# Varying a nanobody against prefoldin subunit beta

The target is archaeal prefoldin subunit beta: MENDKMEIAQQLQIVVGEVQAVRQQIASLNAQVRELEGTIVAVSKQPDDLALHRQMGSILIEVEDREQLMQDLKLTLNQMASAVESMSQREKELVETYDKLKESLEG

The starting nanobody, numbered sequentially along its chain: EVQLVESGGGLVQPGGSLTLSCAASGFTLSYKLMAWYRQAPGKKRELVAGIFFQGGTEYMDSVKGRFTISRDNAKNSVYLQMNSLRAEDTAVYYCARVSGGDWSDPDDADSWGQGTLVTVSS

The two are predicted to dock like this:
Amino acid sequence: MENDKMEIAQQLQIVVGEVQAVRQQIASLNAQVRELEGTIVAVSKQPDDLALHRQMGSILIEVEDREQLMQDLKLTLNQMASAVESMSQREKELVETYDKLKESLEG
Amino acid sequence: EVQLVESGGGLVQPGGSLTLSCAASGFTLSYKLMAWYRQAPGKKRELVAGIFFQGGTEYMDSVKGRFTISRDNAKNSVYLQMNSLRAEDTAVYYCARVSGGDWSDPDDADSWGQGTLVTVSS
């Protein structure tokens, strides 16, 4: 009886840590999504007659196909947004687990 | 089941305004790229405006400054405010969920509404 409550309390601490970690990962990924979105908007505003360059390590390489770059960036954005959705679902499941464990401890 | 239902189309005079609405069901709008397309008789379906997850927007050149796309994730809806309408804006307007990177290619949309007709005529 007392060992069961101790085990539940230990599980609560683990779940709290997991919720905090997932929330930090979601925040980080959302920041990356925001940055990528800003990049896409900025590229779309560049005049067609101005060259675009991408940095590859210590060098700049001219972008040969702006349309393909834009398509690649938009696809990447969609993939990152799907990752945010998946992690948000994970957070929801962890919060539900926390609520169930807390109810068991209090009952 | 994923559904997109457009509304708000109608007959309007040149220079007039309309607000199109797209109600989404069967999925959460918050994480999806959404766009409006239009198709005039005898023409290919073309991208009008797109909206990203964080609210960034993209417009075709001919509608920039006249049309505004917006989203309301709490209502699971996307809107297209159309101002200063011209005869060439006459088309069936479609709401779409975009899964690919080439928004000019209708095949990169994975879900479509049935469309709402906008007629601009004097």

All structures and binding outcomes here come from computation, not experiment.

## 1. F52->H + D102->T

The binder's F52, in CDR2, rests against target E37, I40, K74 and L77, while D102 in CDR3 touches target Q71. The variant ranks far worse than the starting design, which remains the baseline. No reliable binding pose emerges. A polar histidine may suit that largely nonpolar patch poorly, but either substitution could be responsible.

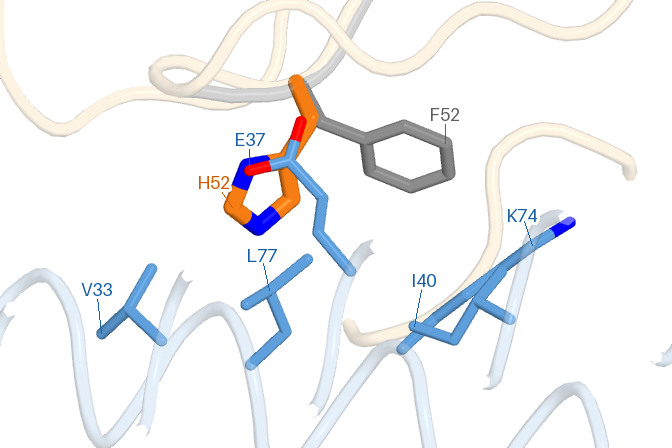
F52->H overlaid on the earlier pose near target V33, E37, I40, K74 and L77, with the old side chain gray, the new one orange and target residues blue. The close-ups each come from a single predicted structure, whose polar contacts are dashed; the discussion ignores those that don't recur across predictions.

## 2. S99->T + G101->F

In CDR3, S99 makes a backbone hydrogen bond to target N78, and G101 grazes target M70, Q71, K74 and L75. The pair is expected to reduce affinity sharply. The nanobody cannot be placed with confidence, perhaps because a phenyl ring needs more room than the helix leaves.

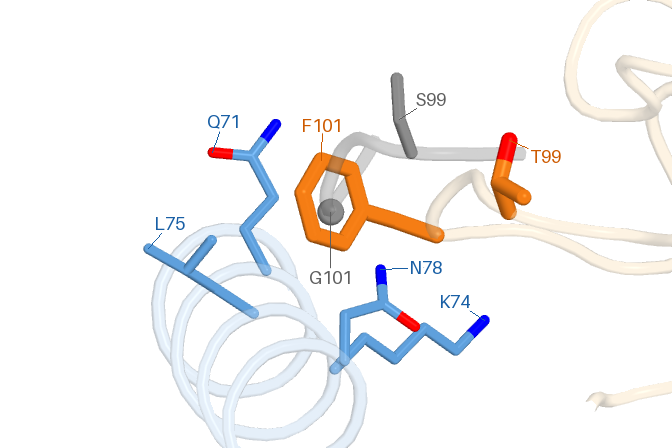
S99->T + G101->F beside target Q71, K74, L75 and N78.

## 3. K32->Y

K32 in CDR1 forms a salt bridge with target E85. With tyrosine there, the design ranks worse and its pose is uncertain. Losing the charge pair is a plausible cost in this sequence background.

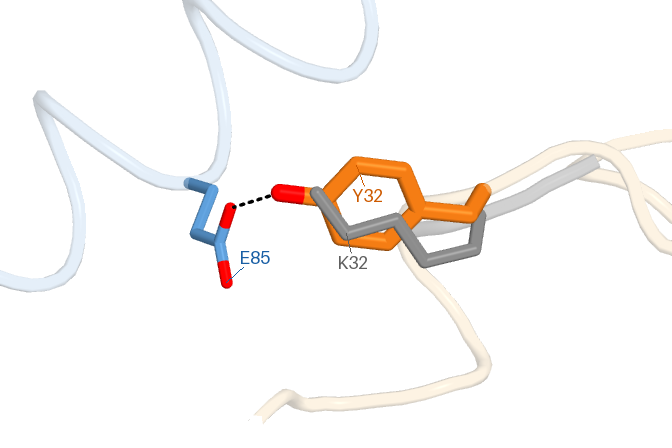
K32->Y beside target E85.

## 4. G101->V

Here the binder's G101, which skims the target helix from M70 to L75, changes alone. The result is expected to be a much weaker binder, with no dependable pose. Even valine may be too bulky, or the loop may need backbone angles that favor glycine.

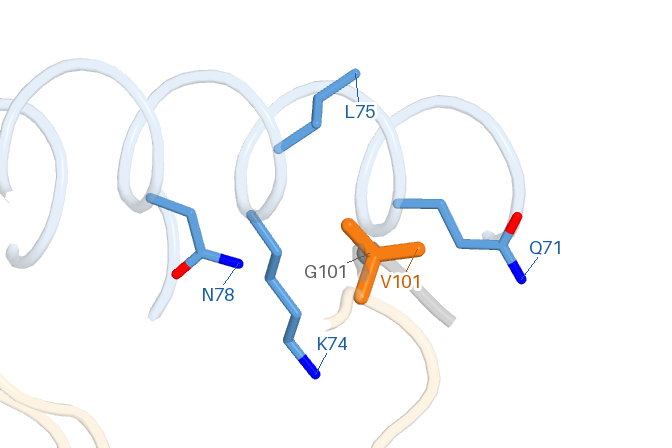
G101->V near target Q71, K74, L75 and N78.

## 5. G101->W

The same lightly contacting glycine becomes tryptophan. This variant ranks far worse and also lacks a convincing pose. Both a branched and an aromatic side chain fare badly here, suggesting that space or flexibility matters more than extra hydrophobic surface.

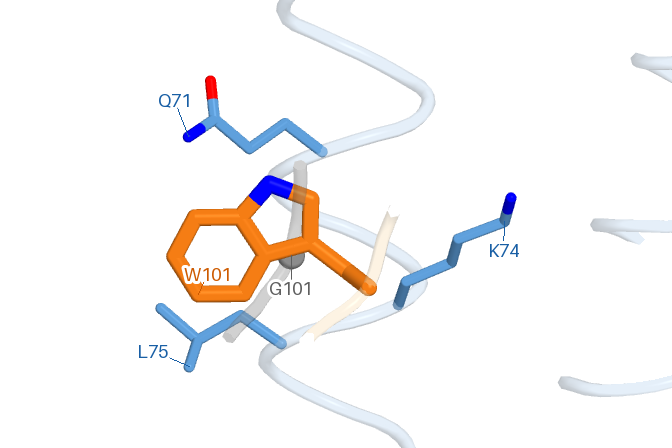
G101->W near target Q71, K74 and L75.

## 6. L33->I + T57->S

L33 in CDR1 leans on target N78, while T57 in CDR2 makes no lasting target contact. The modelled interface improves, and this becomes the baseline. I33 touches target L77 as well as N78, while S57 stays out of contact. Isoleucine's branching may fit the helix better, although its effect is not isolated.

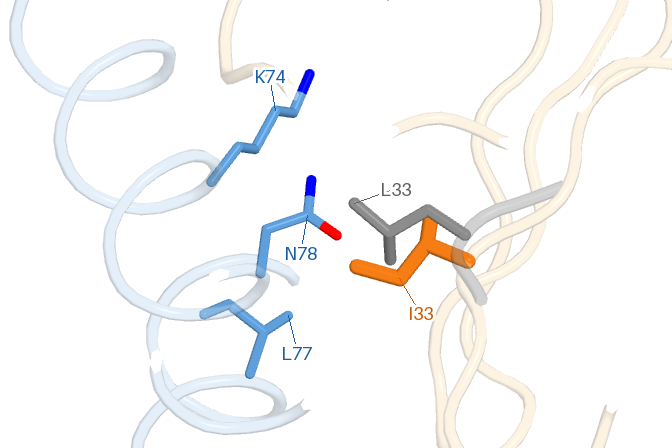
L33->I beside target K74, L77 and N78.

## 7. I33->P + V98->L

The binder's I33 sits against target L77 and N78, and V98 in CDR3 only brushes N78. Changing both is expected to reduce affinity greatly, and leaves the pose unresolved. Proline removes a backbone hydrogen bond donor and could distort CDR1, while the larger leucine could crowd the base of CDR3.

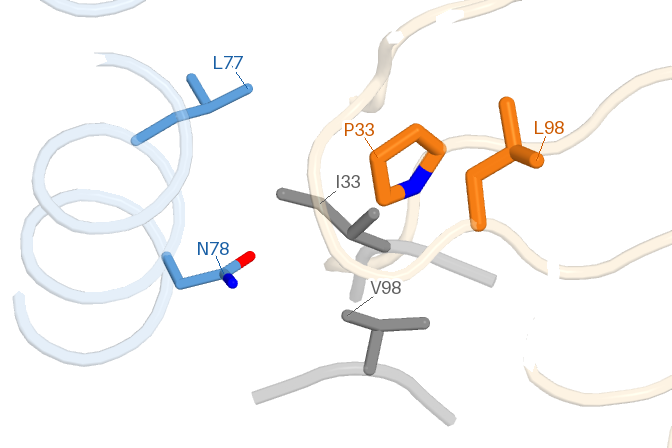
I33->P + V98->L near target L77 and N78.

## 8. F53->L

In the baseline, F53 of CDR2 contacts target V33 and A81. The leucine variant is expected to be a stronger binder and is carried forward. L53 meets target L77 and A81 and gains a backbone hydrogen bond to E37, though the binder's S99 loses its bond to target N78. A smaller side chain may let CDR2 settle closer to the glutamate.

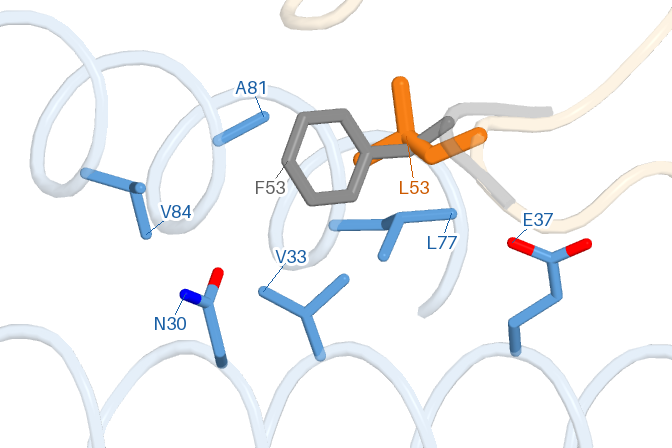
F53->L among target N30, V33, E37, L77, A81 and V84.

## 9. K32->Y + Q54->Y + S104->D

The binder's K32 pairs with target E85. Q54 in CDR2 touches target R34 and E37, with a backbone hydrogen bond to the latter, and S104 in CDR3 has no stable contact. The combination ranks better and becomes the baseline.

Y32 lies against target E85 and hydrogen bonds to it. Y54 keeps the glutamine's contacts and adds target V33, while D104 sits near target E67, a potentially repulsive pairing. Elsewhere, F52 gains target V41, but I33 loses target N78 and L53 loses target L77 and A81. Since K32->Y alone ranks worse in the starting design, the broader packing of Y54 is a tempting explanation, but no single substitution can take the credit.

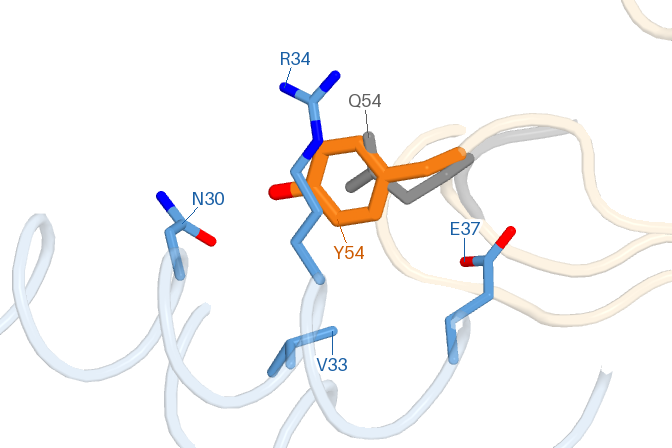
Q54->Y beside target N30, V33, R34 and E37.

## 10. S99->Q

The binder's S99 now makes only glancing contact with target L75 and N78. Glutamine ranks about the same, so the baseline stays. Q99 forms a backbone hydrogen bond to target N78, but an added bond need not bring a net gain.

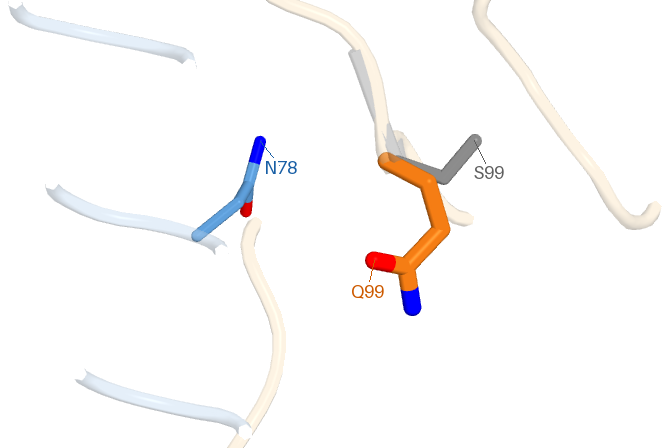
S99->Q beside target N78.

## 11. Y32->S + Y54->Q + S57->T

On the binder, Y32 engages target E85, Y54 covers target V33, R34 and E37, and S57 has no regular partner. The modelled interface deteriorates. S32 lets go of target E85, Q54 of V33 and F52 of V41, although L53 picks up target V33 and A81. Losing the reach and surface of the tyrosines probably outweighs that gain.

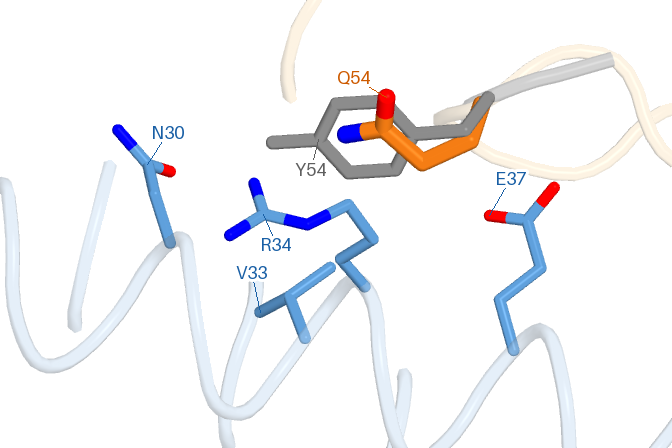
Y54->Q near target N30, V33, R34 and E37.

## 12. F52->L + L53->A + S99->H

The binder's F52 spans target E37, I40, V41, K74 and L77. L53 makes a backbone hydrogen bond to target E37, and S99 grazes target L75 and N78. This variant is expected to be a far weaker binder.

L52 retains only target E37 and I40, and the binder's G56 loses its bond to E37. A53 keeps its backbone bond, H99 makes one to target N78, and Y32 reaches target A81. The likeliest cost is the missing ring bridging both helices, though the substitutions are not separated.

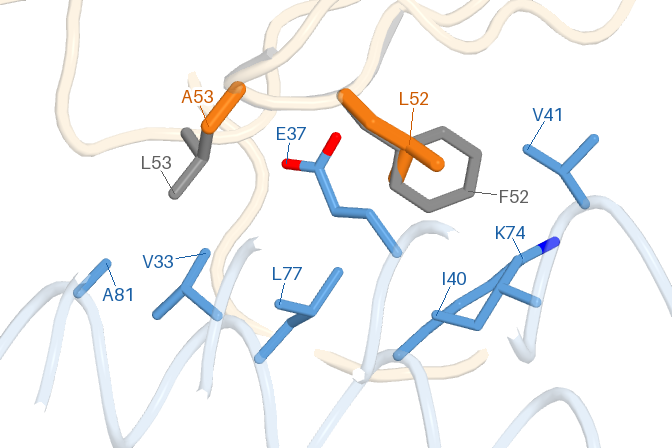
F52->L + L53->A among target V33, E37, I40, V41, K74, L77 and A81.

## 13. G56->S

G56 in CDR2 bonds to target E37 through its backbone. Serine leaves expected affinity essentially unchanged and is not kept. It adds packing and another hydrogen bond to E37, and the binder's S99 regains its bond to target N78. F52 loses target V41, however, so the effects may cancel.

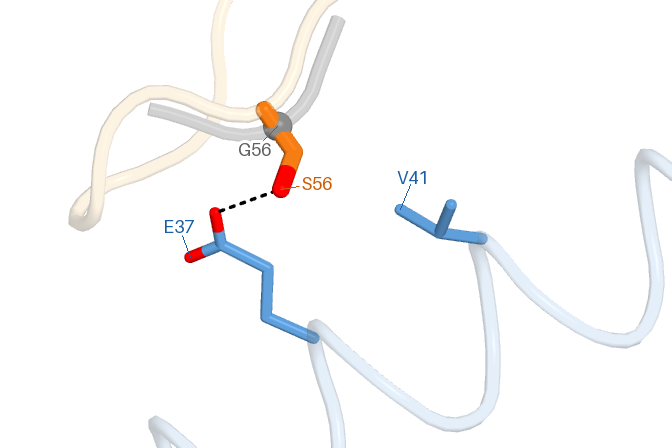
G56->S beside target E37 and V41.

## 14. Y32->H

The binder's Y32 both touches target E85 and hydrogen bonds to it. Histidine ranks about level, and the baseline stands. H32 preserves both interactions, while neighboring Y31 gains packing against target S88. Either polar ring seems able to partner the glutamate.

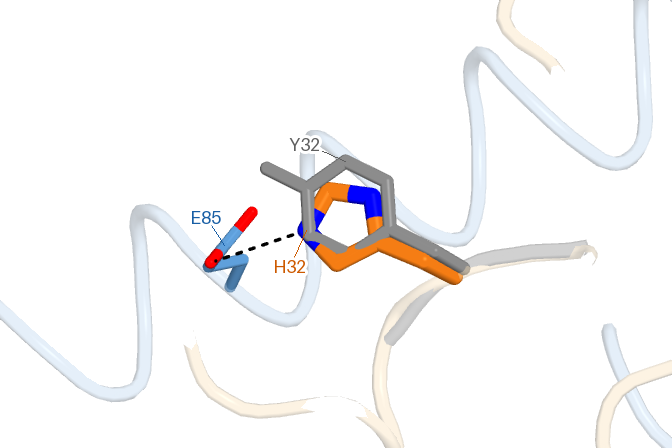
Y32->H beside target E85.

## 15. S57->Y

S57 in CDR2 has no persistent contact with the target. The modelled interface holds steady with tyrosine, so serine stays. Y57 finds no partner either, which probably explains why the extra bulk is tolerated.

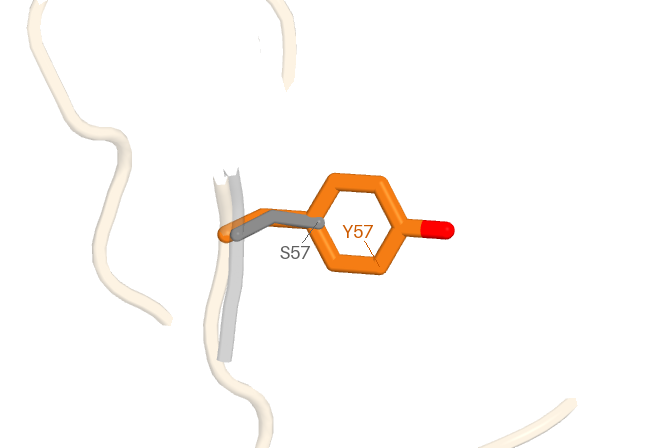
S57->Y, with no target residue close enough to draw.

## 16. Y54->W + W103->E

The binder's Y54 lies across target V33, R34 and E37, and W103 in CDR3 rests on target K74. The variant ranks far worse. W54 shifts to target E37, I40 and L77 and loses its backbone bond to E37, while E103 forms a salt bridge with target K74. F52 loses target L77 as L53 gains it, and I33 regains target N78. The larger ring may displace CDR2, and the salt bridge may not repay the lost tryptophan packing.

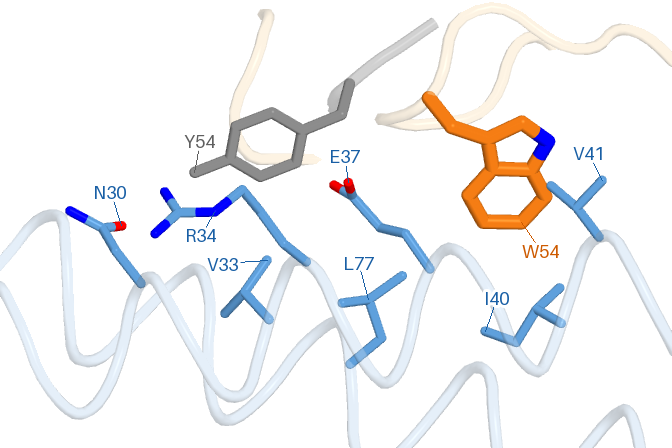
Y54->W among target N30, V33, R34, E37, I40, V41 and L77.

## What this target wants

The best design is variant 9, which ranks far better than the start and carries K32->Y + L33->I + F53->L + Q54->Y + T57->S + S104->D.

Its sequence: EVQLVESGGGLVQPGGSLTLSCAASGFTLSYYIMAWYRQAPGKKRELVAGIFLYGGSEYMDSVKGRFTISRDNAKNSVYLQMNSLRAEDTAVYYCARVSGGDWDDPDDADSWGQGTLVTVSS

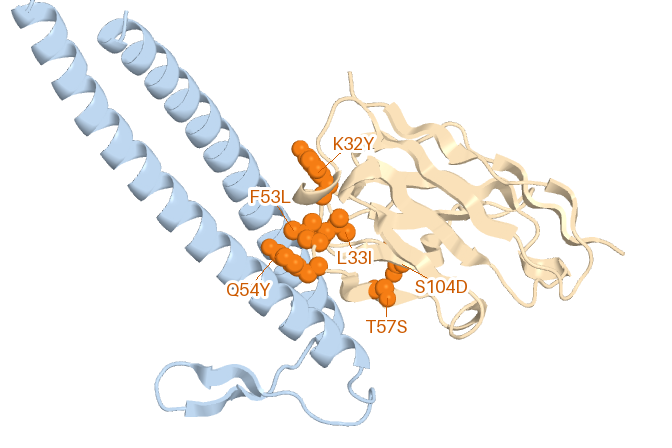
The final complex, with the target pale blue, the binder pale orange and side chains that differ from the start as orange spheres.

The predictions favor a CDR2 whose backbone, from 53 to 56, hydrogen bonds to target E37, with F52 bridging the helices. Leucine is preferred over phenylalanine at binder position 53, and the best design has tyrosine at 54. In CDR1, they favor I33 against target L77 and, in the final background, a polar ring at 32 facing target E85. Y31 on target V84, E85 and S88, and E58 paired with target K74, also contribute contacts but are never varied.

In CDR3, the predictions favor keeping glycine at 101 and probably W103 against target K74. Binder positions 56, 57 and 99 tolerate the single substitutions tried. Avoid bulk at 101 and, on the less certain evidence of combined substitutions, proline at 33, tryptophan at 54 and smaller side chains at 52.